Nanobody design against a Clostridia KOW domain-containing protein

Target, a KOW domain-containing protein from Clostridia (possibly one domain of it): MLRRGTVVVSLKGHDQGTLMCVLGVNEKAVLVCDGRERKLSKPKSKNPKHIRPLDRYLSEEQLRTDKQIRKALKLIAEE

Starting nanobody, numbered sequentially along the chain: QVQLQESGGGLVQAGGSLRLSCAASGYTVSSGGMGWYRQAPGKEREFVAAIFRSGFTVYADSVKGRFTISRDNAKNTVYLQMNSLKPEDTAVYYCAAREDSTFKADYWGQGTQVTVSS

Modelled complex:
């Protein structure tokens, strides 16, 4: 399910293959960030067809800062 | 210094299978992320598959169900098993390694040609 906190993998673009998290969803676009190149303050809008949702989610605590996002995404890739 | 060496490419008929290998030196394949990408002439490089340090795998929609990424830690090698090949799978396939598997690849192989004839 795509919602705020959903972890995704980018399938297309210069960020293909990377983990990101969803900050918000609208009719045609998904706002994503990775806490690194796409920071919480300047997320990227992606086509839903260009991401693969994982059945993993970040909490609101984990979404508070870029550092917490990077840490949370790294844990998901490594556990 | 990290080196990634792909092998297993070649010419195959549509519907056939190939297994690509990526042997790593200077990098432990279980310590980070590994991935396969491909590029056809005149096209942008595209994501094919990734295996995360945890062993979790992700595939592009165009190959899901047909391709399988795996790794053999004892041989320090990553594989791409490609089944039910189609002419549109024709490309140079690149192995890539990511020290941080959440981020972009740090190291790339030289590529191996896969040609699928109809």
């Amino acid at each position: 399910m795509l919602r705020r906190g959903t972890v995704v993998v980018s399938l297309k673009g210069h960020d293909q293959g990377t983990l990101m998290c969803v900050l918000g969803v609208n009719e045609k676009a998904v706002l994503v960030c990775d806490g690194r190149e796409r920071k919480l303050s300047k997320p990227k809008s992606k086509n839903p067809k260009h991401i693969r949702p994982l059945d993993r989610y970040l909490s609101e605590e984990q979404l508070r800062t870029d550092k917490q996002i990077r840490k949370a995404l790294k844990l998901i890739a490594e556990e | 210094q990290v080196q990634l060496q792909e092998s297993g490419g070649g010419l195959v008929q549509a519907g056939g299978s190939l297994r690509l290998s990526c042997a790593a030196s200077g990098y432990t394949v279980s310590s980070g992320g590994m991935g396969w990408y491909r590029q056809a002439p005149g096209k942008e490089r595209e994501f094919v598959a990734a295996i995360f340090r945890s062993g979790f795998t992700v595939y592009a929609d165009s190959v899901k169900g047909r391709f399988t990424i795996s790794r053999d830690n004892a041989k320090n090698t990553v594989y791409l098993q490609m089944n039910s090949l189609k002419p549109e799978d024709t490309a140079v396939y690149y192995c890539a390694a990511r020290e941080d598997s959440t981020f972009k690849a740090d190291y790339w192989g030289q590529g191996t040609q896969v040609t699928v004839s109809s």

All structures and effects on binding here are computational predictions, not measurements.

Trial 1 makes Phe52Tyr and Lys104Asp in the starting design, which is the first baseline. The variant is predicted to be a far worse binder and cannot be placed confidently on the target. In the baseline, CDR2 residue Phe52 sits against the target's Val9, Leu19 and Ala77, a nonpolar patch that may accommodate a hydroxyl poorly. Lys104 in CDR3 rests on target His14 and forms a salt bridge with target Glu37, which aspartate would repel. Either edit could be responsible.

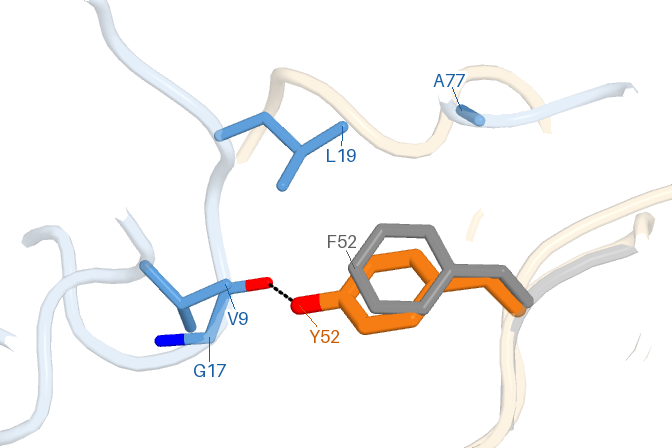
Phe52Tyr near target Val9, Leu19 and Ala77, with the old side chain gray, the new one orange and target residues blue. Throughout, dashed lines are the polar contacts of just the one model drawn; only those that persist from model to model count as bonds in the text.

Trial 2 pairs Ser54Asp with Phe103Tyr. Engagement with the target likely fades sharply, and no reliable pose emerges. Ser54 in CDR2 hydrogen bonds to the backbone of target Ala77 and lies against Glu78 and Glu79 at the target's C-terminus, so aspartate would bring a negative charge to an already acidic spot. Phe103 in CDR3 leans on the target's Arg36 and Glu37. Tyrosine keeps that ring, which makes the aspartate the more plausible culprit.

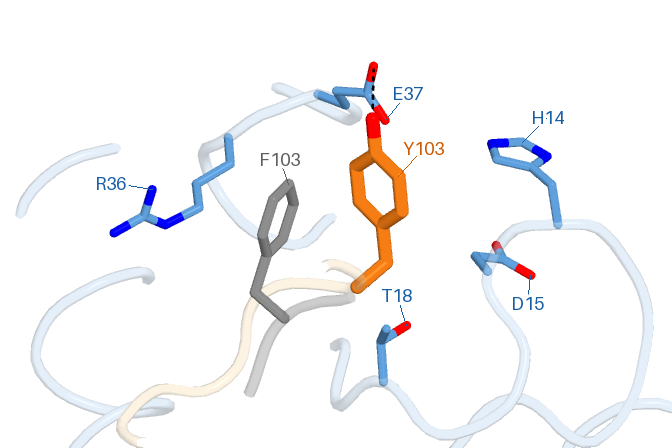
Phe103Tyr beside target His14, Arg36 and Glu37.

Trial 3 combines Arg53Val and Val58Phe. According to the structural model, the pair greatly decreases binding, leaving the complex uncertain. Both positions are in CDR2. Arg53 lies along target Glu78 and pairs with its charge, which valine cannot do. Val58 fits against Val9 and Arg52 on the target's strands, where a phenyl ring may be too large.

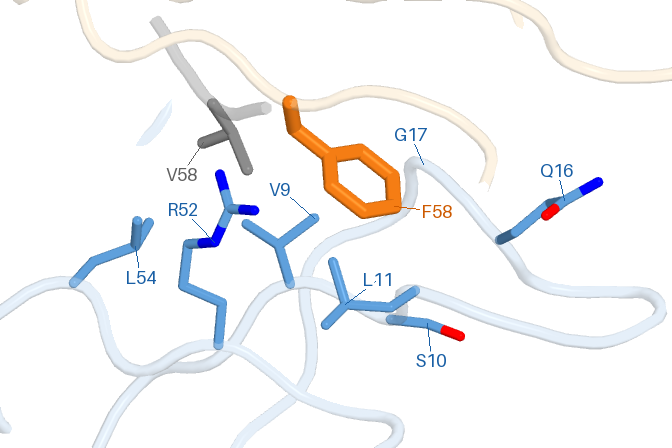
Val58Phe among target Val9, Leu11, Arg52 and Leu54.

Trial 4 joins Phe52Tyr to Asp100Ile. Predicted engagement wanes steeply, with no trustworthy placement of the binder. The tyrosine again brings a hydroxyl to the target's nonpolar patch, while isoleucine removes the salt bridge between CDR3 residue Asp100 and target Arg36. The two possible costs cannot be separated.

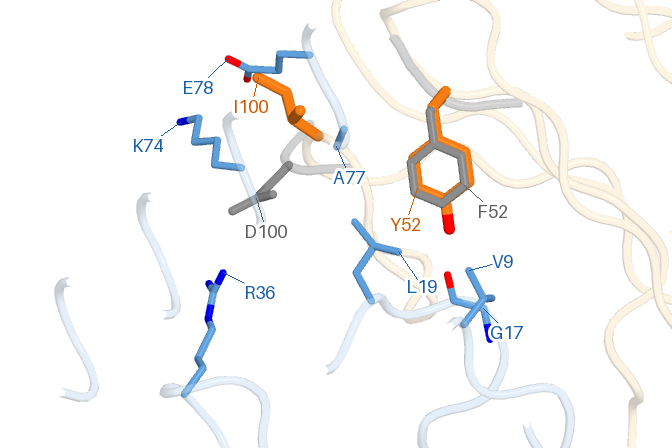
Phe52Tyr and Asp100Ile, overlaid on the baseline pose, near target Val9, Leu19, Arg36 and Ala77.

Trial 5 makes Tyr59Arg and Lys104Arg. The variant is expected to bind worse than the baseline. Position 59 in CDR2 hydrogen bonds to target Arg52 through its backbone, and that bond survives. Arg104 likewise keeps the lysine's contact with target His14 and its salt bridge to target Glu37. The contacts therefore do not explain the decline, although added positive charge near the target's Arg52 could be unfavorable.

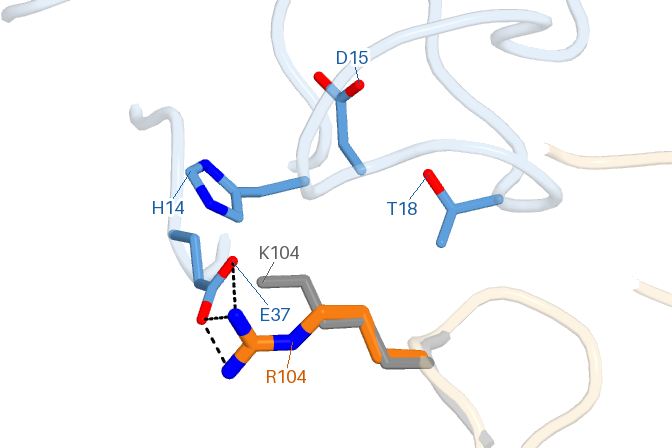
Lys104Arg beside target His14, Asp15 and Glu37.

Trial 6 pairs Arg53Phe with Tyr59Asp. The variant's hold on the target likely weakens greatly, and its position becomes uncertain. Phenylalanine could still lie against target Glu78, but it has no charge to sustain the salt bridge. Aspartate at 59 could in principle keep the backbone bond to target Arg52, so any harm there may come from losing the tyrosine ring or adding a charge.

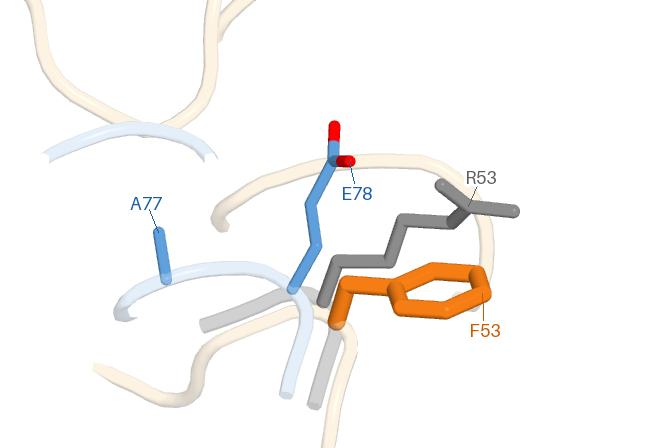
Arg53Phe next to target Ala77 and Glu78.

Trial 7 combines Val58Lys and Phe103Glu. In the model, these edits sharply reduce binding and yield no dependable complex. Lysine replaces a compact nonpolar contact with a positive charge between the target's Val9 and Arg52. Glutamate removes the ring that covers target Arg36 and Glu37, and although it might attract the former, it would repel the latter.

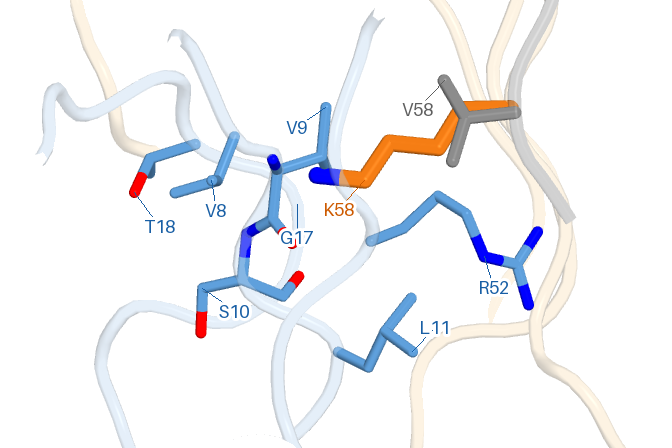
Val58Lys, overlaid on the baseline pose, near target Val9, Leu11 and Arg52.

Trial 8 makes Ser54Ala and Lys104Ile. Computed engagement of the target intensifies, and the variant becomes the baseline, carrying both edits forward. Ala54 loses the serine's side-chain hydrogen bond to target Ala77 but keeps the bond between their backbones and still lies against target Glu78 and Glu79. Ile104 gives up the salt bridge with target Glu37 and only grazes the target's His14, Asp15 and Thr18.

Meanwhile the binder's Phe56 in CDR2, already touching target Leu54, gains contact with target Ile76 and Ala77. A closer fit of CDR2 against the target's helix may outweigh the lost polar contacts, though neither edit can be credited alone.

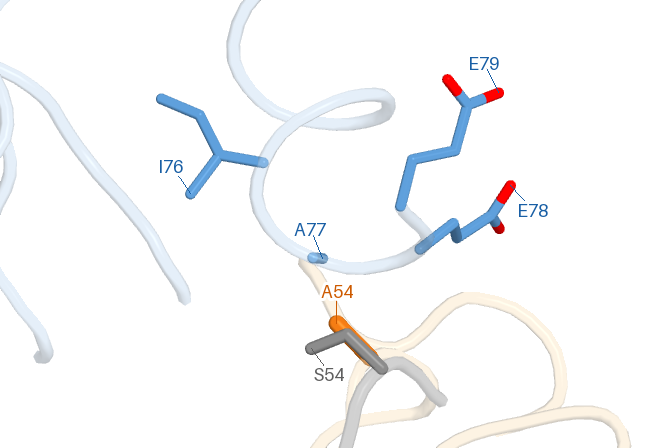
Ser54Ala beside target Ile76, Ala77, Glu78 and Glu79.

Trial 9 pairs Tyr59Arg with Asp100Lys. The variant is predicted to be a much poorer binder than the new baseline, with no well-defined pose. Asp100 bridges to target Arg36 but also sits near the like charge of target Glu78. Lysine might ease that repulsion, yet it would turn the attraction to Arg36 into another. Arg59 again replaces the tyrosine whose backbone bonds to target Arg52, and may add to the cost.

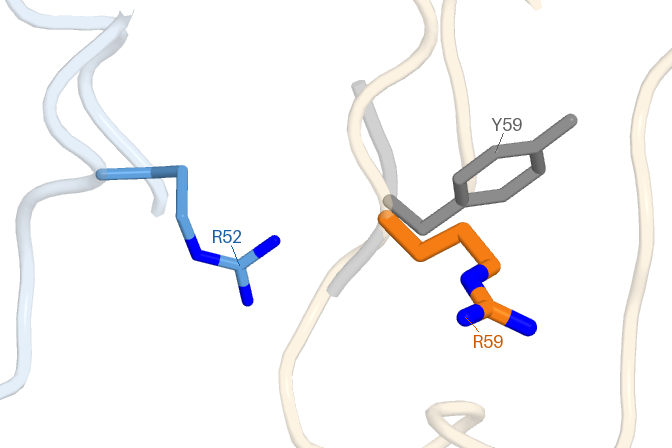
Tyr59Arg next to target Arg52.

Trial 10 combines Val58Trp and Ile104Ser. Engagement likely falls a long way, and the model cannot settle on a placement. Tryptophan is much larger than the valine that fits against target Val9 and Arg52, so crowding is a reasonable suspicion. Serine removes only light contacts with the target's His14, Asp15 and Thr18, though the isoleucine may also help shape CDR3.

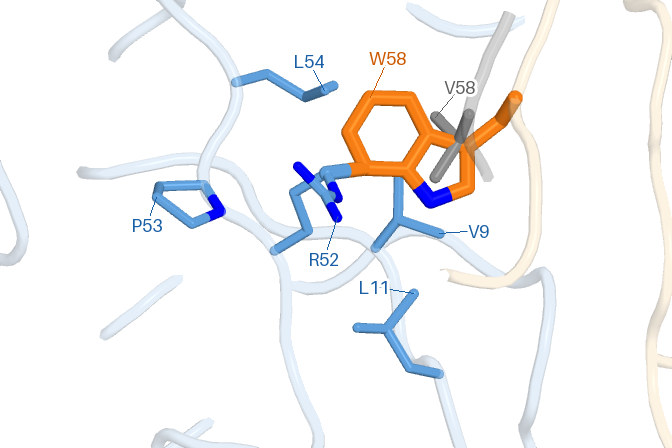
Val58Trp among target Val9, Leu11, Arg52 and Leu54.

Trial 11 makes Phe52Lys and Tyr59His. The structural model indicates a large drop in binding and gives no credible pose. Lysine would put a charge against target Val9, Leu19 and Ala77, none of which can compensate for it. Histidine at 59 keeps a ring and the backbone group that bonds to target Arg52, so it looks the milder change, but it is not tested alone.

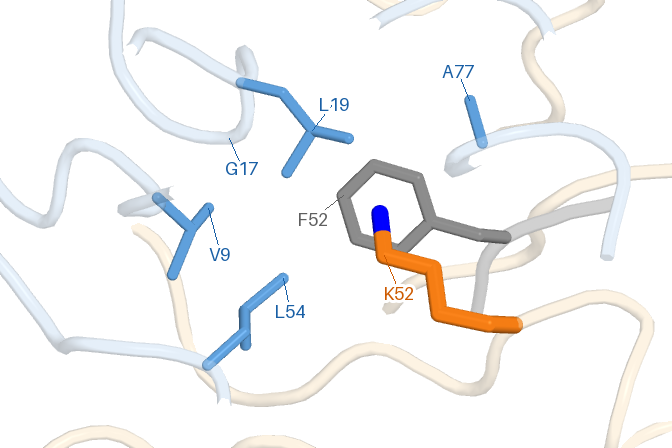
Phe52Lys near target Val9, Leu19, Leu54 and Ala77.

Trial 12 pairs Ala54Phe with Ile104Pro. Modelled engagement wanes drastically, leaving the binder's position unresolved. Ala54 sits close enough to the target's helix end to bond backbone to backbone with Ala77, and a large ring may disturb that approach. Proline replaces the isoleucine's faint contacts around target Thr18 with a rigid backbone that could distort CDR3.

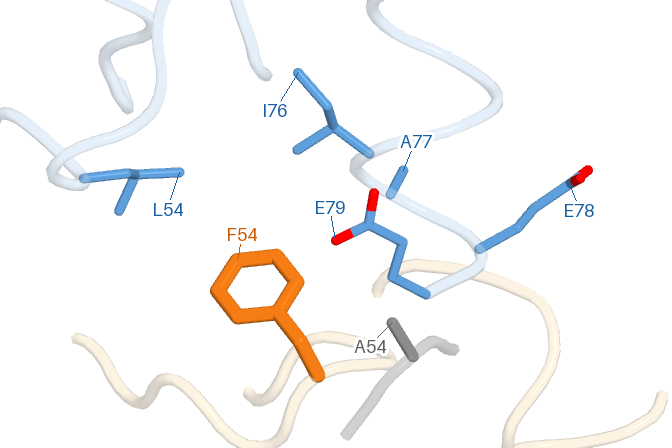
Ala54Phe beside target Ile76, Ala77, Glu78 and Glu79.

Trial 13 combines Phe52His and Arg98Tyr. The variant is expected to bind far worse than the baseline, and no convincing complex forms in the model. Histidine is smaller and more polar than phenylalanine, probably a poorer match for target Val9, Leu19 and Ala77. Arg98 in CDR3 donates a hydrogen bond to the backbone of target Gly17, which a stiffer tyrosine may be unable to reproduce.

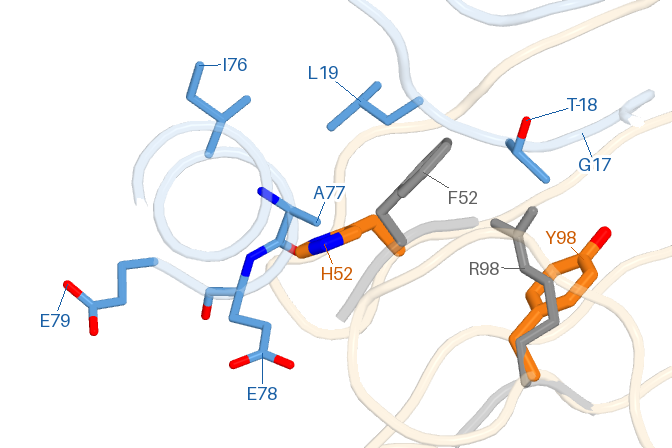
Phe52His and Arg98Tyr, overlaid on the baseline pose, near target Gly17, Thr18, Leu19 and Ala77.

Trial 14 makes Tyr59Arg and Arg98Phe. Engagement with the target likely fades severely, without a reliable pose. Phenylalanine has no side-chain donor for the backbone of target Gly17. Arg59 remained compatible with a pose, and with the backbone bond to target Arg52, in trial 5. That points toward position 98, although the baseline has since changed.

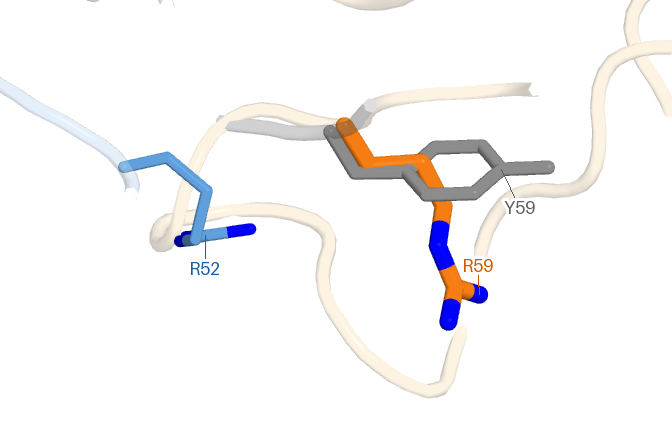
Tyr59Arg, overlaid on the baseline pose, next to target Arg52.

Trial 15 pairs Phe52Tyr with Thr102Gly. According to the model, binding decreases greatly and the arrangement of the two proteins is unclear. Thr102 in CDR3 forms a backbone hydrogen bond with target Leu19, and rests on that residue and target Leu73. Glycine removes the side chain and may loosen the loop. Since binder residue 52 also meets target Leu19, both edits could disturb the same nonpolar surface.

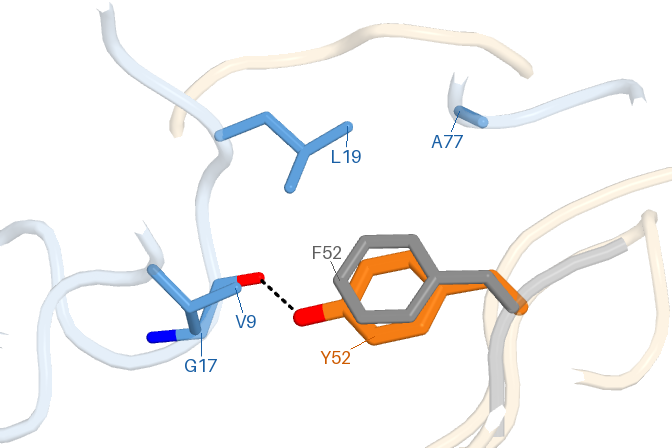
Phe52Tyr near target Val9, Gly17, Leu19 and Ala77.

Trial 16 combines Phe52Tyr and Phe56Leu. Predicted engagement drops steeply, again with no dependable placement. Phe56 spans the target's Leu54, Ile76 and Ala77, and the smaller leucine may not cover them all. Tyr52 has now fared badly with several different partners, which suggests that its hydroxyl is unwelcome near target Val9 and Leu19, although no variant isolates it.

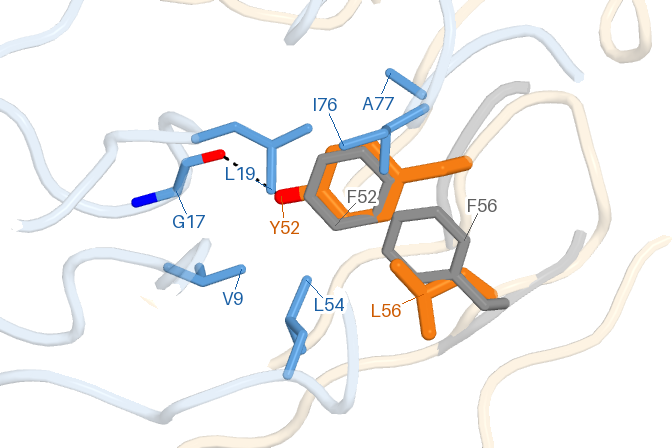
Phe52Tyr and Phe56Leu among target Val9, Leu19, Leu54, Ile76 and Ala77.

Trial 17 makes Glu99Arg and Phe103Tyr. The variant is predicted to be a better binder, and both edits are carried into a new baseline. Tyr103 keeps the ring against target Arg36 and Glu37 and adds a hydrogen bond to Glu37. The binder's Ser101 also comes to touch and hydrogen bond with target Glu78. Position 99 in CDR3 has no persistent target contact before or after, so any effect is probably indirect, through loop shape or overall charge. The edits share the credit, and the result strengthens the suspicion that Ser54Asp was the problem in trial 2.

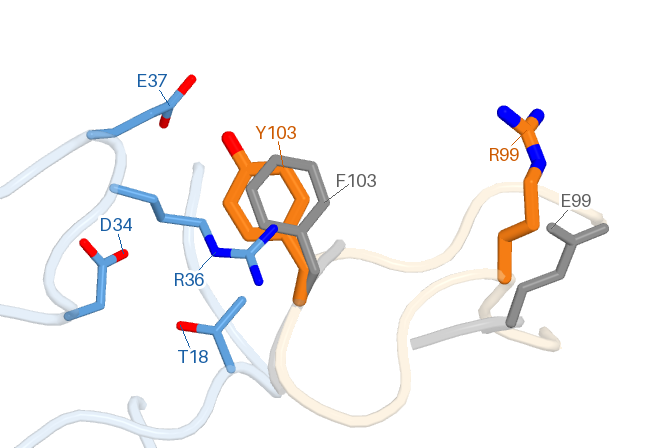
Phe103Tyr and Glu99Arg near target Thr18, Asp34, Arg36 and Glu37.

Trial 18 pairs Ser101Gly with Thr102Ser. Engagement likely fades relative to the baseline. Gly101 loses the serine's hydrogen bond to target Glu78 and only brushes that residue and Ala77. Ser102 keeps the backbone bond to target Leu19 and the contacts with target Leu19 and Leu73, but loses the threonine's contact with target Lys74. Trimming both side chains appears to loosen CDR3's grip on the target's helix.

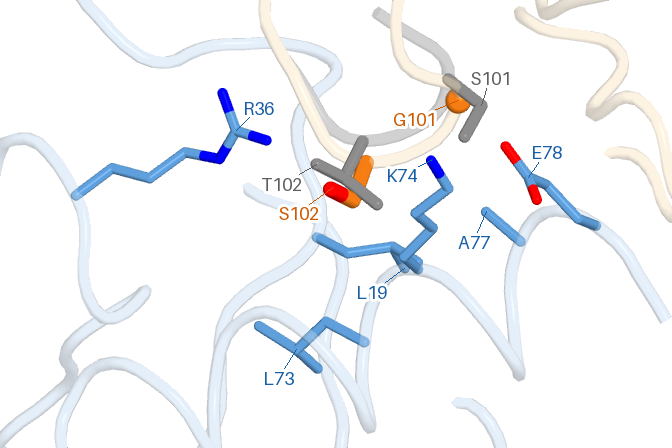
Thr102Ser and Ser101Gly beside target Leu19, Leu73, Lys74 and Glu78.

Trial 19 combines Arg53Lys and Ala54Tyr. The structural model predicts a large decrease in binding. Lys53 still touches target Glu78 but loses the salt bridge despite keeping its charge, and Tyr54 still lies against target Glu78 and Glu79. Both positions lose their backbone bonds to target Ala77. Elsewhere, binder Phe56 leaves target Ile76, while framework Tyr37 loses its hydrogen bond to target Gln16 and framework Phe47 no longer rests on that residue. Such spread suggests that the whole binder shifts, perhaps because the tyrosine pushes CDR2 off the helix.

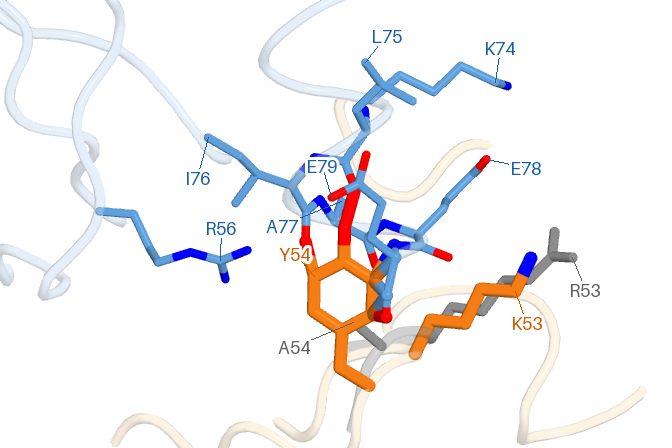
Ala54Tyr and Arg53Lys near target Ile76, Ala77, Glu78 and Glu79.

The best design overall is the trial 17 variant, carrying Ser54Ala, Glu99Arg, Phe103Tyr and Lys104Ile. It is predicted to bind far better than the starting nanobody, with a confidently modelled interface.

Final sequence: QVQLQESGGGLVQAGGSLRLSCAASGYTVSSGGMGWYRQAPGKEREFVAAIFRAGFTVYADSVKGRFTISRDNAKNTVYLQMNSLKPEDTAVYYCAARRDSTYIADYWGQGTQVTVSS

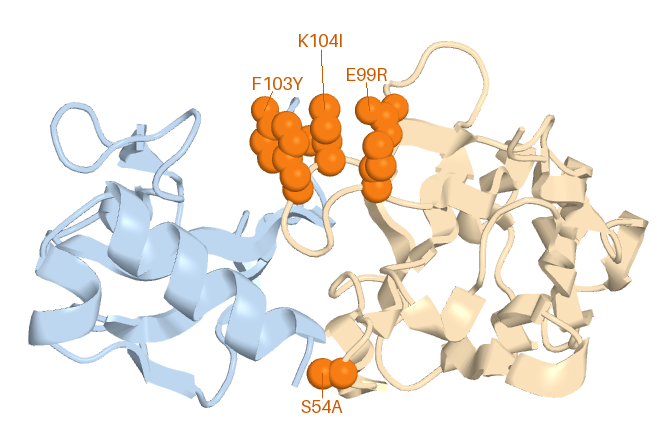
The final complex, with the target pale blue, the binder pale orange and side chains that differ from the start shown as orange spheres.

For this target, the predictions favor nonpolar CDR2 side chains on its strands and helix: Phe52 against target Val9, Leu19 and Ala77, Phe56 across target Leu54, Ile76 and Ala77, and a compact Val58 beside target Val9 and Arg52. At the helix end they favor Arg53 paired with target Glu78 and a small, uncharged Ala54, which lets the binder's backbone reach target Ala77. Tyr59 is best kept, although its bond to target Arg52 uses the backbone. The unedited framework also contributes, with Tyr37, Arg45 and Phe47 holding target Gln16 and Asp61 pairing with target Arg52.

In CDR3, the predictions favor Arg98 as a donor to target Gly17, an acidic Asp100 for target Arg36, Ser101 bonding to target Glu78, and Thr102 against target Leu19, Leu73 and Lys74. Tyr103 offers a ring and a hydroxyl to target Glu37, while Ile104 rests on target Thr18 without needing a salt bridge. The changes to avoid in the binder are polar groups at 52, bulk or charge at 54 and 58, loss of the arginines at 53 and 98 or the acid at 100, and smaller side chains at 101 and 102. Because every trial changes two residues, each of these preferences is an inference from paired edits.